Nanobody variants against the molybdopterin synthase sulfur carrier subunit

The target is the sulfur carrier subunit of molybdopterin synthase: MKVKVLFFASCREMAGTKETSLELPGDSSSIAQLREHIVKKLPGLQPVAATVTLALNQEYLDPEQDAPLKEGDEVAFIPPISGG

Our starting nanobody is: ELQLVESGGGLVQAGGSLTVSCAASGRTFGYVYMGWSRQAPGKERELVAGIVDPEYTLYADSVKGRFTISRDNAKNTLYLQMNSLKPEDTAMYYCAALREYYLPRNGLSITGYWGQGTQVTVSG

Structure prediction before any mutation:
């Protein structure tokens, strides 16, 4: 499946791009698999990929929240915005 | 230094609508995020909605479809339009901003700014 990945703030500089298309294995991949595969494509993200804040289709995901992905989903790598 | 002042809170009936505003003054360039969080009595502060620079909007699941975040860059003002309000939305609402910059000793750093909040009370 293909998902669109967007990068903001320092993640954009680490990735070297504003966005990328990521191919994930199988018909049912998740956010956890996205975190693993994005580093293979964009090694500059290795320091943050396991812990960076994500949004799925403009919805904030809690830390450690996993979610199923589907073809055409959009995942954003965003600055840490939790209230502390 | 960035200063944030919220306004527009008040008492509203369940099902009603309210807009809260956040006026930013001082240095407003260079931050990567502006948004709203809220804290109800006895609960932890939670994210409500935000704009990641330049235009990426995001929402907590609990408010998605009911709340709309927007920004007027000419006025340096952030807005939260709240519709279909519920008693569970009762909270102190805080405007927040994040800035990233390099510090020689710490490398890339993130600094947060927030206001004193505006109270929203939804009676049901």
């Amino acid at each position: 499946m293909k998902v669109k990945v967007l990068f903001f703030a320092s993640c954009r500089e680490m990735a070297g791009t504003k966005e990328t298309s990521l191919e994930l294995p199988g018909d049912s991949s998740s956010i956890a698999q996205l975190r693993e595969h994005i580093v293979k494509k964009l090694p500059g993200l290795q320091p943050v990929a396991a812990t960076v804040t994500l949004a799925l289709n403009q919805e904030y995901l809690d830390p450690e929240q996993d979610a199923p992905l589907k073809e055409g989903d959009e995942v954003a790598f965003i600055p840490p915005i939790s209230g502390g | 230094e960035l200063q944030l002042v919220e306004s527009g809170g008040g008492l509203v009936q369940a099902g009603g609508s309210l807009t809260v505003s956040c006026a930013a003054s001082g240095r407003t360039f260079g931050y990567v995020y502006m948004g709203w969080s809220r804290q109800a009595p006895g609960k932890e502060r939670e994210l409500v909605a935000g704009i990641v620079d330049p235009e990426y909007t995001l929402y907590a699941d609990s408010v998605k479809g009911r709340f709309t975040i927007s920004r007027d860059n000419a006025k340096n003002t952030l807005y939260l339009q709240m519709n279909s309000l519920k008693p569970e939305d009762t909270a102190m609402y805080y405007c927040a901003a994040l800035r990233e910059y390099y510090l020689p000793r710490n490398g890339l750093s993130i600094t947060g700014y927030w206001g004193q909040g505006t109270q929203v009370t939804v009676s049901g």

The site spans target strand residues Leu6, Phe8, Ala76 and Ile78, helical Ser10, and the loops around Gln58 and Pro80. The nanobody's CDR2 covers the strands and pairs with the first loop, while CDR1 and CDR3 meet the second.

Numbering is sequential along each chain, and residues are the nanobody's unless marked as the target's. Every structure and effect on binding here comes from computation, not experiment.

1. Introducing L58V/G112E is predicted to lower binding sharply. Leu58 in CDR2 starts against target Tyr60, while Gly112 in CDR3 has no steady partner. The variant cannot be placed reliably, so contacts do not explain the loss.

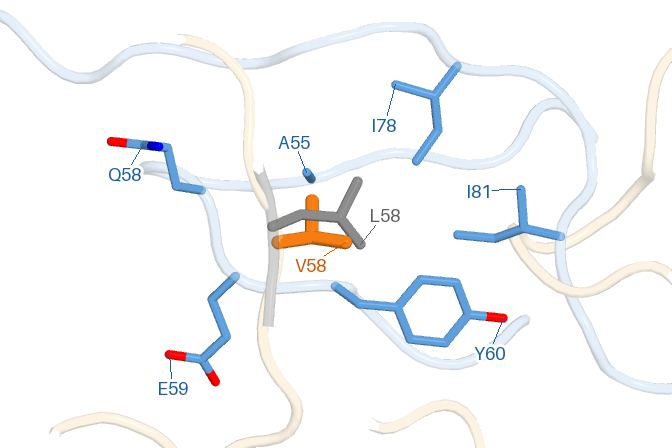
L58V overlaid on the earlier pose, with the old side chain gray, the new one orange and target residues, including Gln58 and Tyr60, blue. Throughout, dashed lines are the polar contacts of just the one model drawn; the text counts only contacts that most of the models share.

2. For L58V/G107S, the computed call is strongly unfavorable. The nanobody shifts: Val58 only grazes target Gln58, Val32 leaves target Ala9 and Pro79, and Leu47 leaves target Ile81. Position 107 makes no lasting contact either way. The lost packing probably matters, and the start remains the running best.

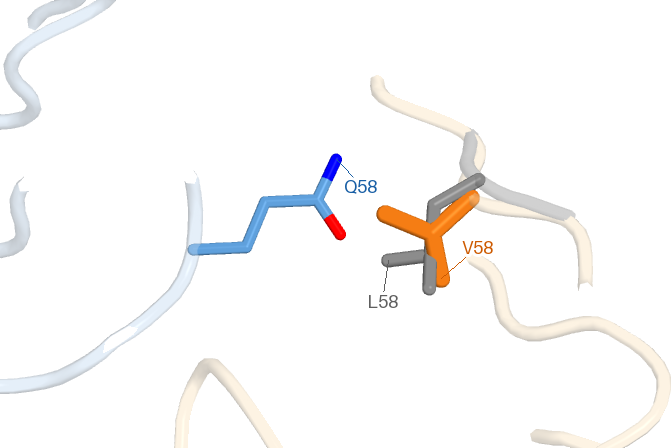
L58V beside target Gln58, with the old binder overlaid on the new pose.

3. The predicted binding outlook for R105G/G112E is positive. Glu112 rests on target Ser82 and hydrogen-bonds to its side chain and backbone, a reach glycine lacks. Tyr33 and the Gly50 backbone also gain bonds to target Tyr60. Position 105 stays off the interface, though glycine could help by loosening CDR3. Both replacements enter the running best.

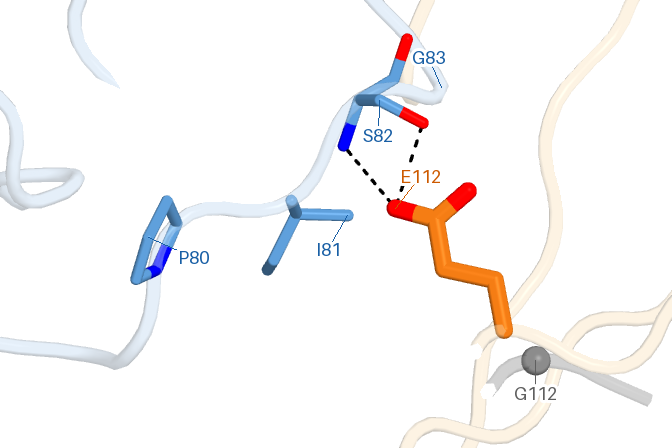
G112E with target Pro80, Ile81, Ser82 and Gly83.

4. Variant Y33N/Y56R/L98D, modelled against the target, shows a large loss in affinity. In the running best, Tyr33 bonds to target Tyr60, Tyr56 covers target Leu6, Phe8 and Ala76, and Leu98 meets target Pro79 and Ile81. No dependable pose emerges, but polar and charged groups plausibly suit these greasy surfaces poorly.

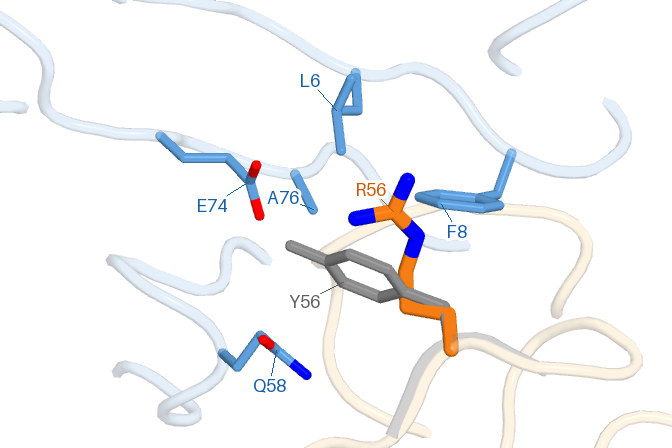
Y56R overlaid on the earlier pose, near target Leu6, Phe8 and Glu74.

5. After L58V/E100D, the predicted affinity is higher. Val58 keeps target Gln58 and Tyr60 and trades target Ile78 for Glu59. The shorter Asp100 preserves the hydrogen bonds to target Ser10, and Leu108 gains target Pro80. Valine appeared in two losing designs, so its effect may depend on the other replacements present. We carry both forward.

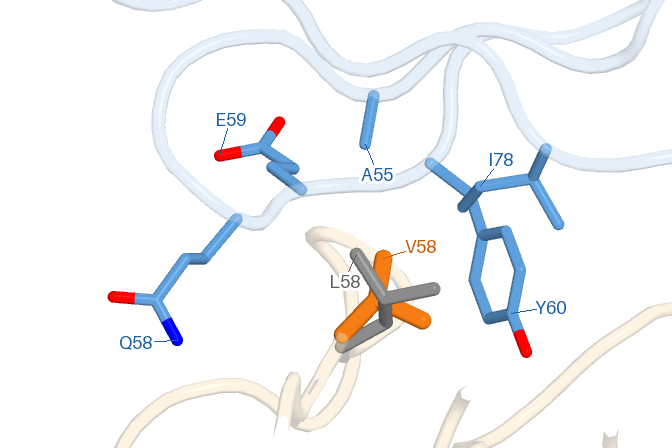
L58V with target Gln58, Glu59, Tyr60 and Ile78.

6. Introducing Y56F/V58A/D100E is expected to lower binding. Phe56 still covers the strands and Glu100 still bonds to target Ser10, but the small Ala58 loses target Glu59. Tyr33 also gives up its bond to target Tyr60, suggesting a looser fit along that loop.

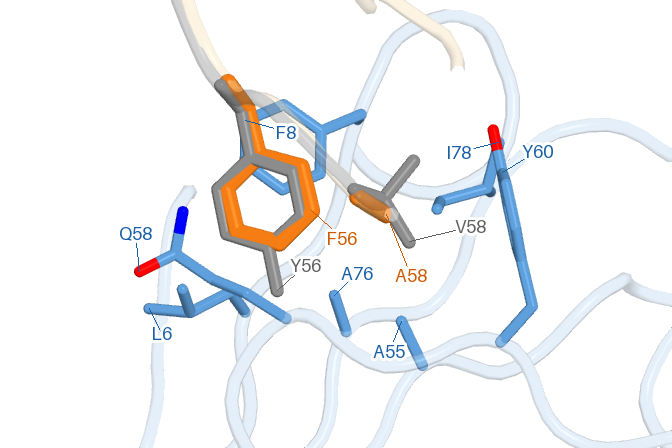
Y56F and V58A with target Leu6, Phe8, Gln58 and Tyr60.

7. For Y59P/Y102K, the computed call is strongly unfavorable. The Tyr59 backbone pairs with that of target Gln58 and Tyr60, and Tyr102 leans on target Met14. Proline has no amide hydrogen to donate and probably disrupts the pairing, although there is no trustworthy pose to check.

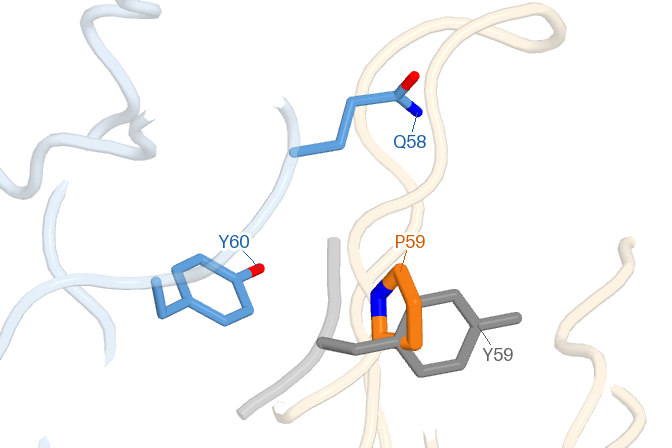
Y59P with target Gln58 and Tyr60.

8. The predicted outlook for L98E/D100E is negative. Glu98 keeps target Ile81 and Glu100 keeps its bonds to target Ser10, but both positions lose target Pro79. Leu108 also leaves target Val48. A carboxylate at 98 is probably costly to bury against this nonpolar loop.

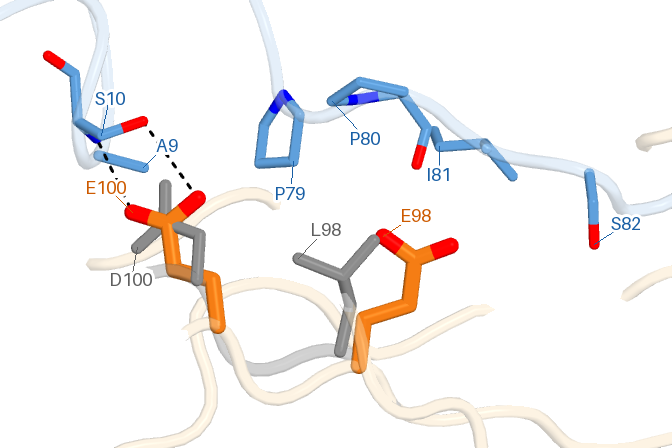
L98E and D100E with target Ser10, Pro79 and Ile81.

9. Variant Y33L/Y59L shows a computed loss in affinity. Leu59 preserves the backbone pairing. Leu33, however, cannot hydrogen-bond to target Tyr60 as tyrosine does and merely brushes target Ile81, while Gly50 loses its own bond to target Tyr60. That points toward position 33, without isolating it.

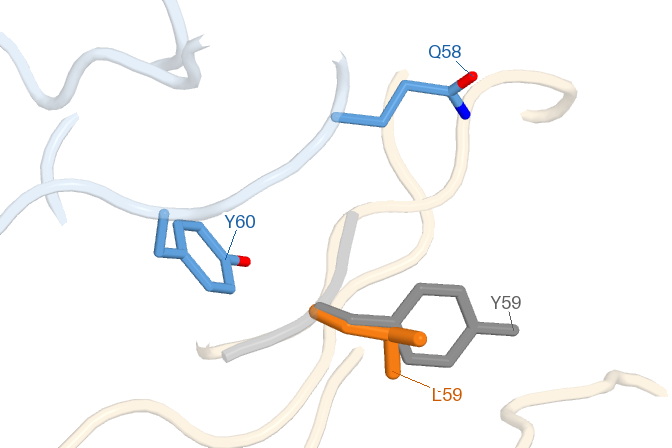
Y59L with target Gln58 and Tyr60.

10. After Y56F/E112D, the predicted affinity is much lower. Phe56 keeps tyrosine's partners. Asp112 still bonds to target Ser82 but no longer rests against it, and Leu47 and Leu98 both lose target Ile81. The shorter acid may hold this loop differently, though the contacts only partly explain so large a drop.

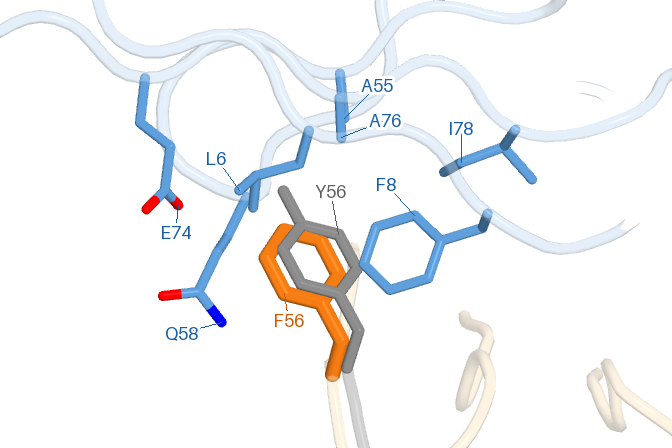
Y56F with target Leu6, Phe8, Gln58 and Ala76.

11. Introducing L98F/I110W/E112L is predicted to weaken binding. Phe98 adds contact with target Pro80, which Trp110 touches just as isoleucine does. Leu112 barely reaches target Ser82 and forms neither of glutamate's hydrogen bonds. The added bulk apparently does not make up for that polar attachment.

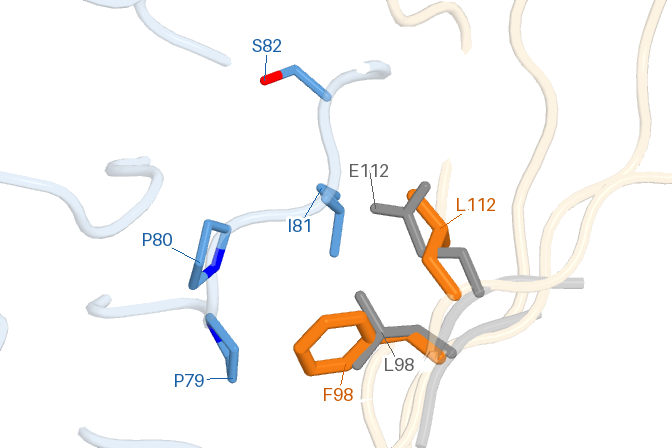
L98F and E112L with target Pro79, Pro80, Ile81 and Ser82.

12. For Y56M/Y59F, the modelled call is unfavorable. Phe59 maintains the backbone pairing, while Met56 keeps target Phe8, Gln58 and Ala76 but loses target Leu6. A flexible chain may cover this patch less well than a broad ring.

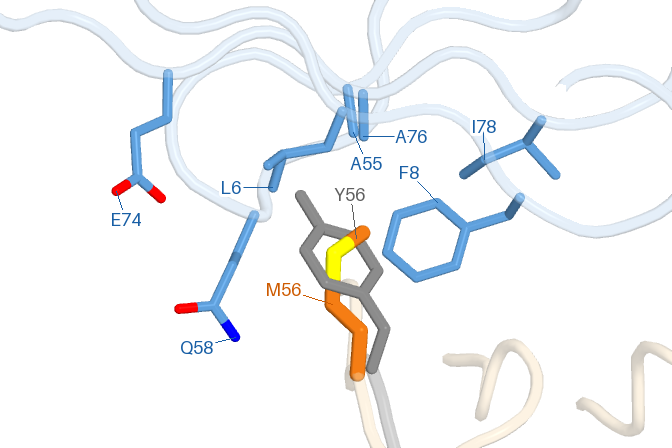
Y56M with target Leu6, Phe8, Gln58 and Ala76.

13. The predicted outlook for V32Y/P54G/N106G is positive. In CDR1, Val32 touches only target Ala9. Tyr32 adds target Ile78 and Pro79 and hydrogen-bonds to the backbone of target Pro80, so both ring and hydroxyl seem useful. Elsewhere, Tyr33 and Ala49 gain contacts with target Tyr60, though Glu112 loses its bond to the target Ser82 backbone. Positions 54 and 106 have no steady partners but could act through loop shape. All three replacements join the running best.

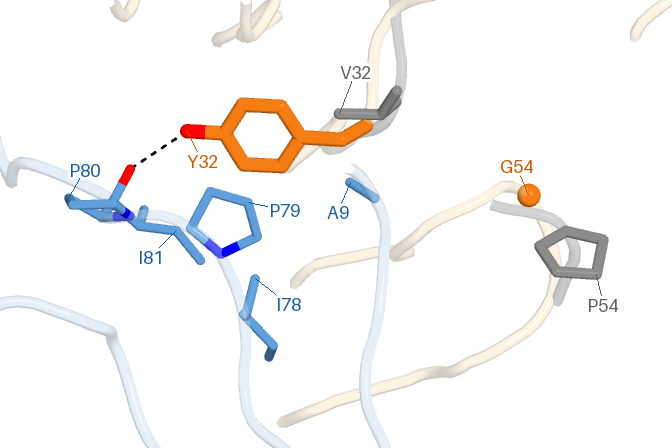
V32Y and P54G with target Ala9, Ile78, Pro79 and Pro80.

14. Variant Y32H/Y56V, modelled against the target, shows a large loss in affinity. Its placement is uncertain, so new contacts cannot be read. Both replacements shrink a tyrosine, presumably leaving less cover for target Pro79 on one side and target Leu6 and Phe8 on the other.

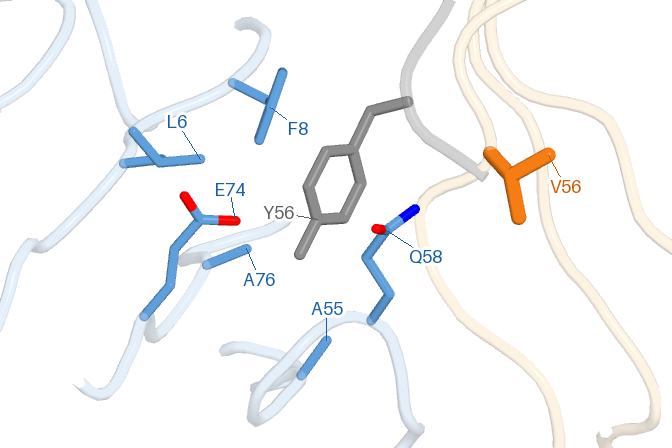
Y56V overlaid on the earlier pose, near target Leu6, Phe8 and Ala76.

15. After V58F/D100F, the expected affinity is much lower. Phe58 reaches target Ala55, Ile78 and Ile81, but Tyr32 loses target Ile78 and Tyr33 loses target Tyr60, which suggests crowding. Phe100 touches target Ser10 without aspartate's hydrogen bonds. A new salt bridge from Glu55 to target Arg12 apparently cannot compensate.

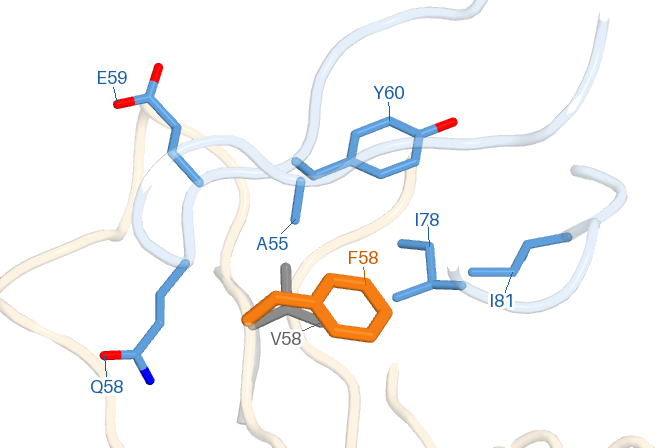
V58F with target Ala55, Tyr60, Ile78 and Ile81.

16. Introducing V58S/I110V is predicted to lower binding. Val110 keeps target Pro80, but Ser58 loses target Glu59, and Tyr33 and Ala49 let go of target Tyr60. As with alanine, a small side chain at 58 may leave this region poorly supported.

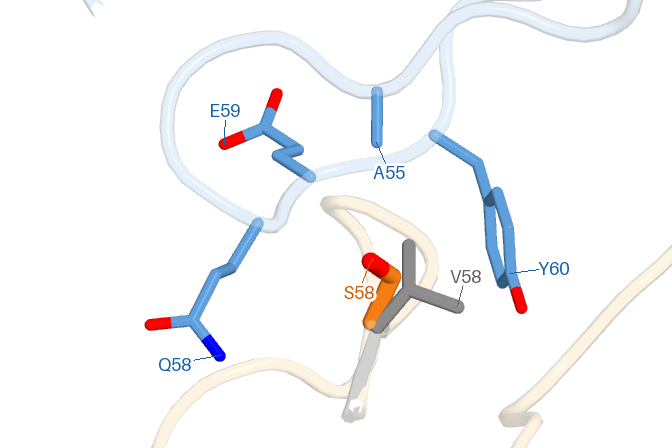
V58S with target Ala55, Gln58, Glu59 and Tyr60.

Design 13 is the overall best, and it is predicted to bind far better than the start. It carries V32Y/P54G/L58V/E100D/R105G/N106G/G112E: ELQLVESGGGLVQAGGSLTVSCAASGRTFGYYYMGWSRQAPGKERELVAGIVDGEYTVYADSVKGRFTISRDNAKNTLYLQMNSLKPEDTAMYYCAALRDYYLPGGGLSITEYWGQGTQVTVSG

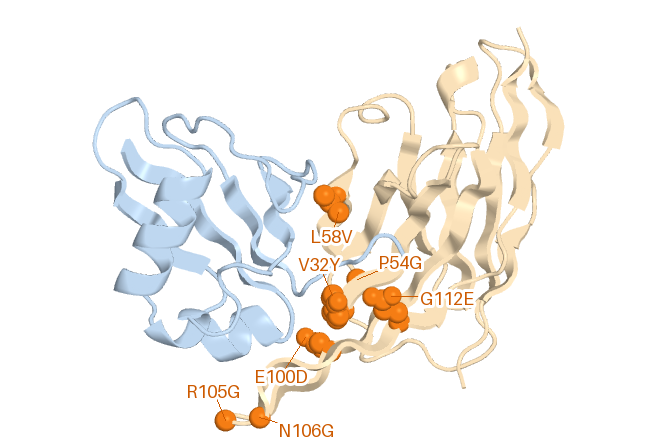
The final complex, with the target pale blue, the nanobody pale orange and side chains that differ from the start as orange spheres.

So what does this target want from a binder? Because replacements always come in groups here, each preference is an inference. The predictions favor three tyrosines: Tyr56 over target Leu6 and Phe8, Tyr32 against target Ile78 through Pro80, and Tyr33 bonded to target Tyr60. Along target Gln58 through Tyr60, they favor an intact backbone pairing at 59 and a medium aliphatic side chain at 58, valine in the best design.

In CDR3, they favor nonpolar Leu98 and Ile110 against target Ile81 and Pro80. They also favor two hydrogen-bond acceptors: an acid at 100 for target Ser10, and one with glutamate's reach at 112 for target Ser82.

The predictions argue against proline at 59, charge at 98, tiny or bulky residues at 58, nonpolar residues at 100 or 112, and giving up any of the three tyrosines.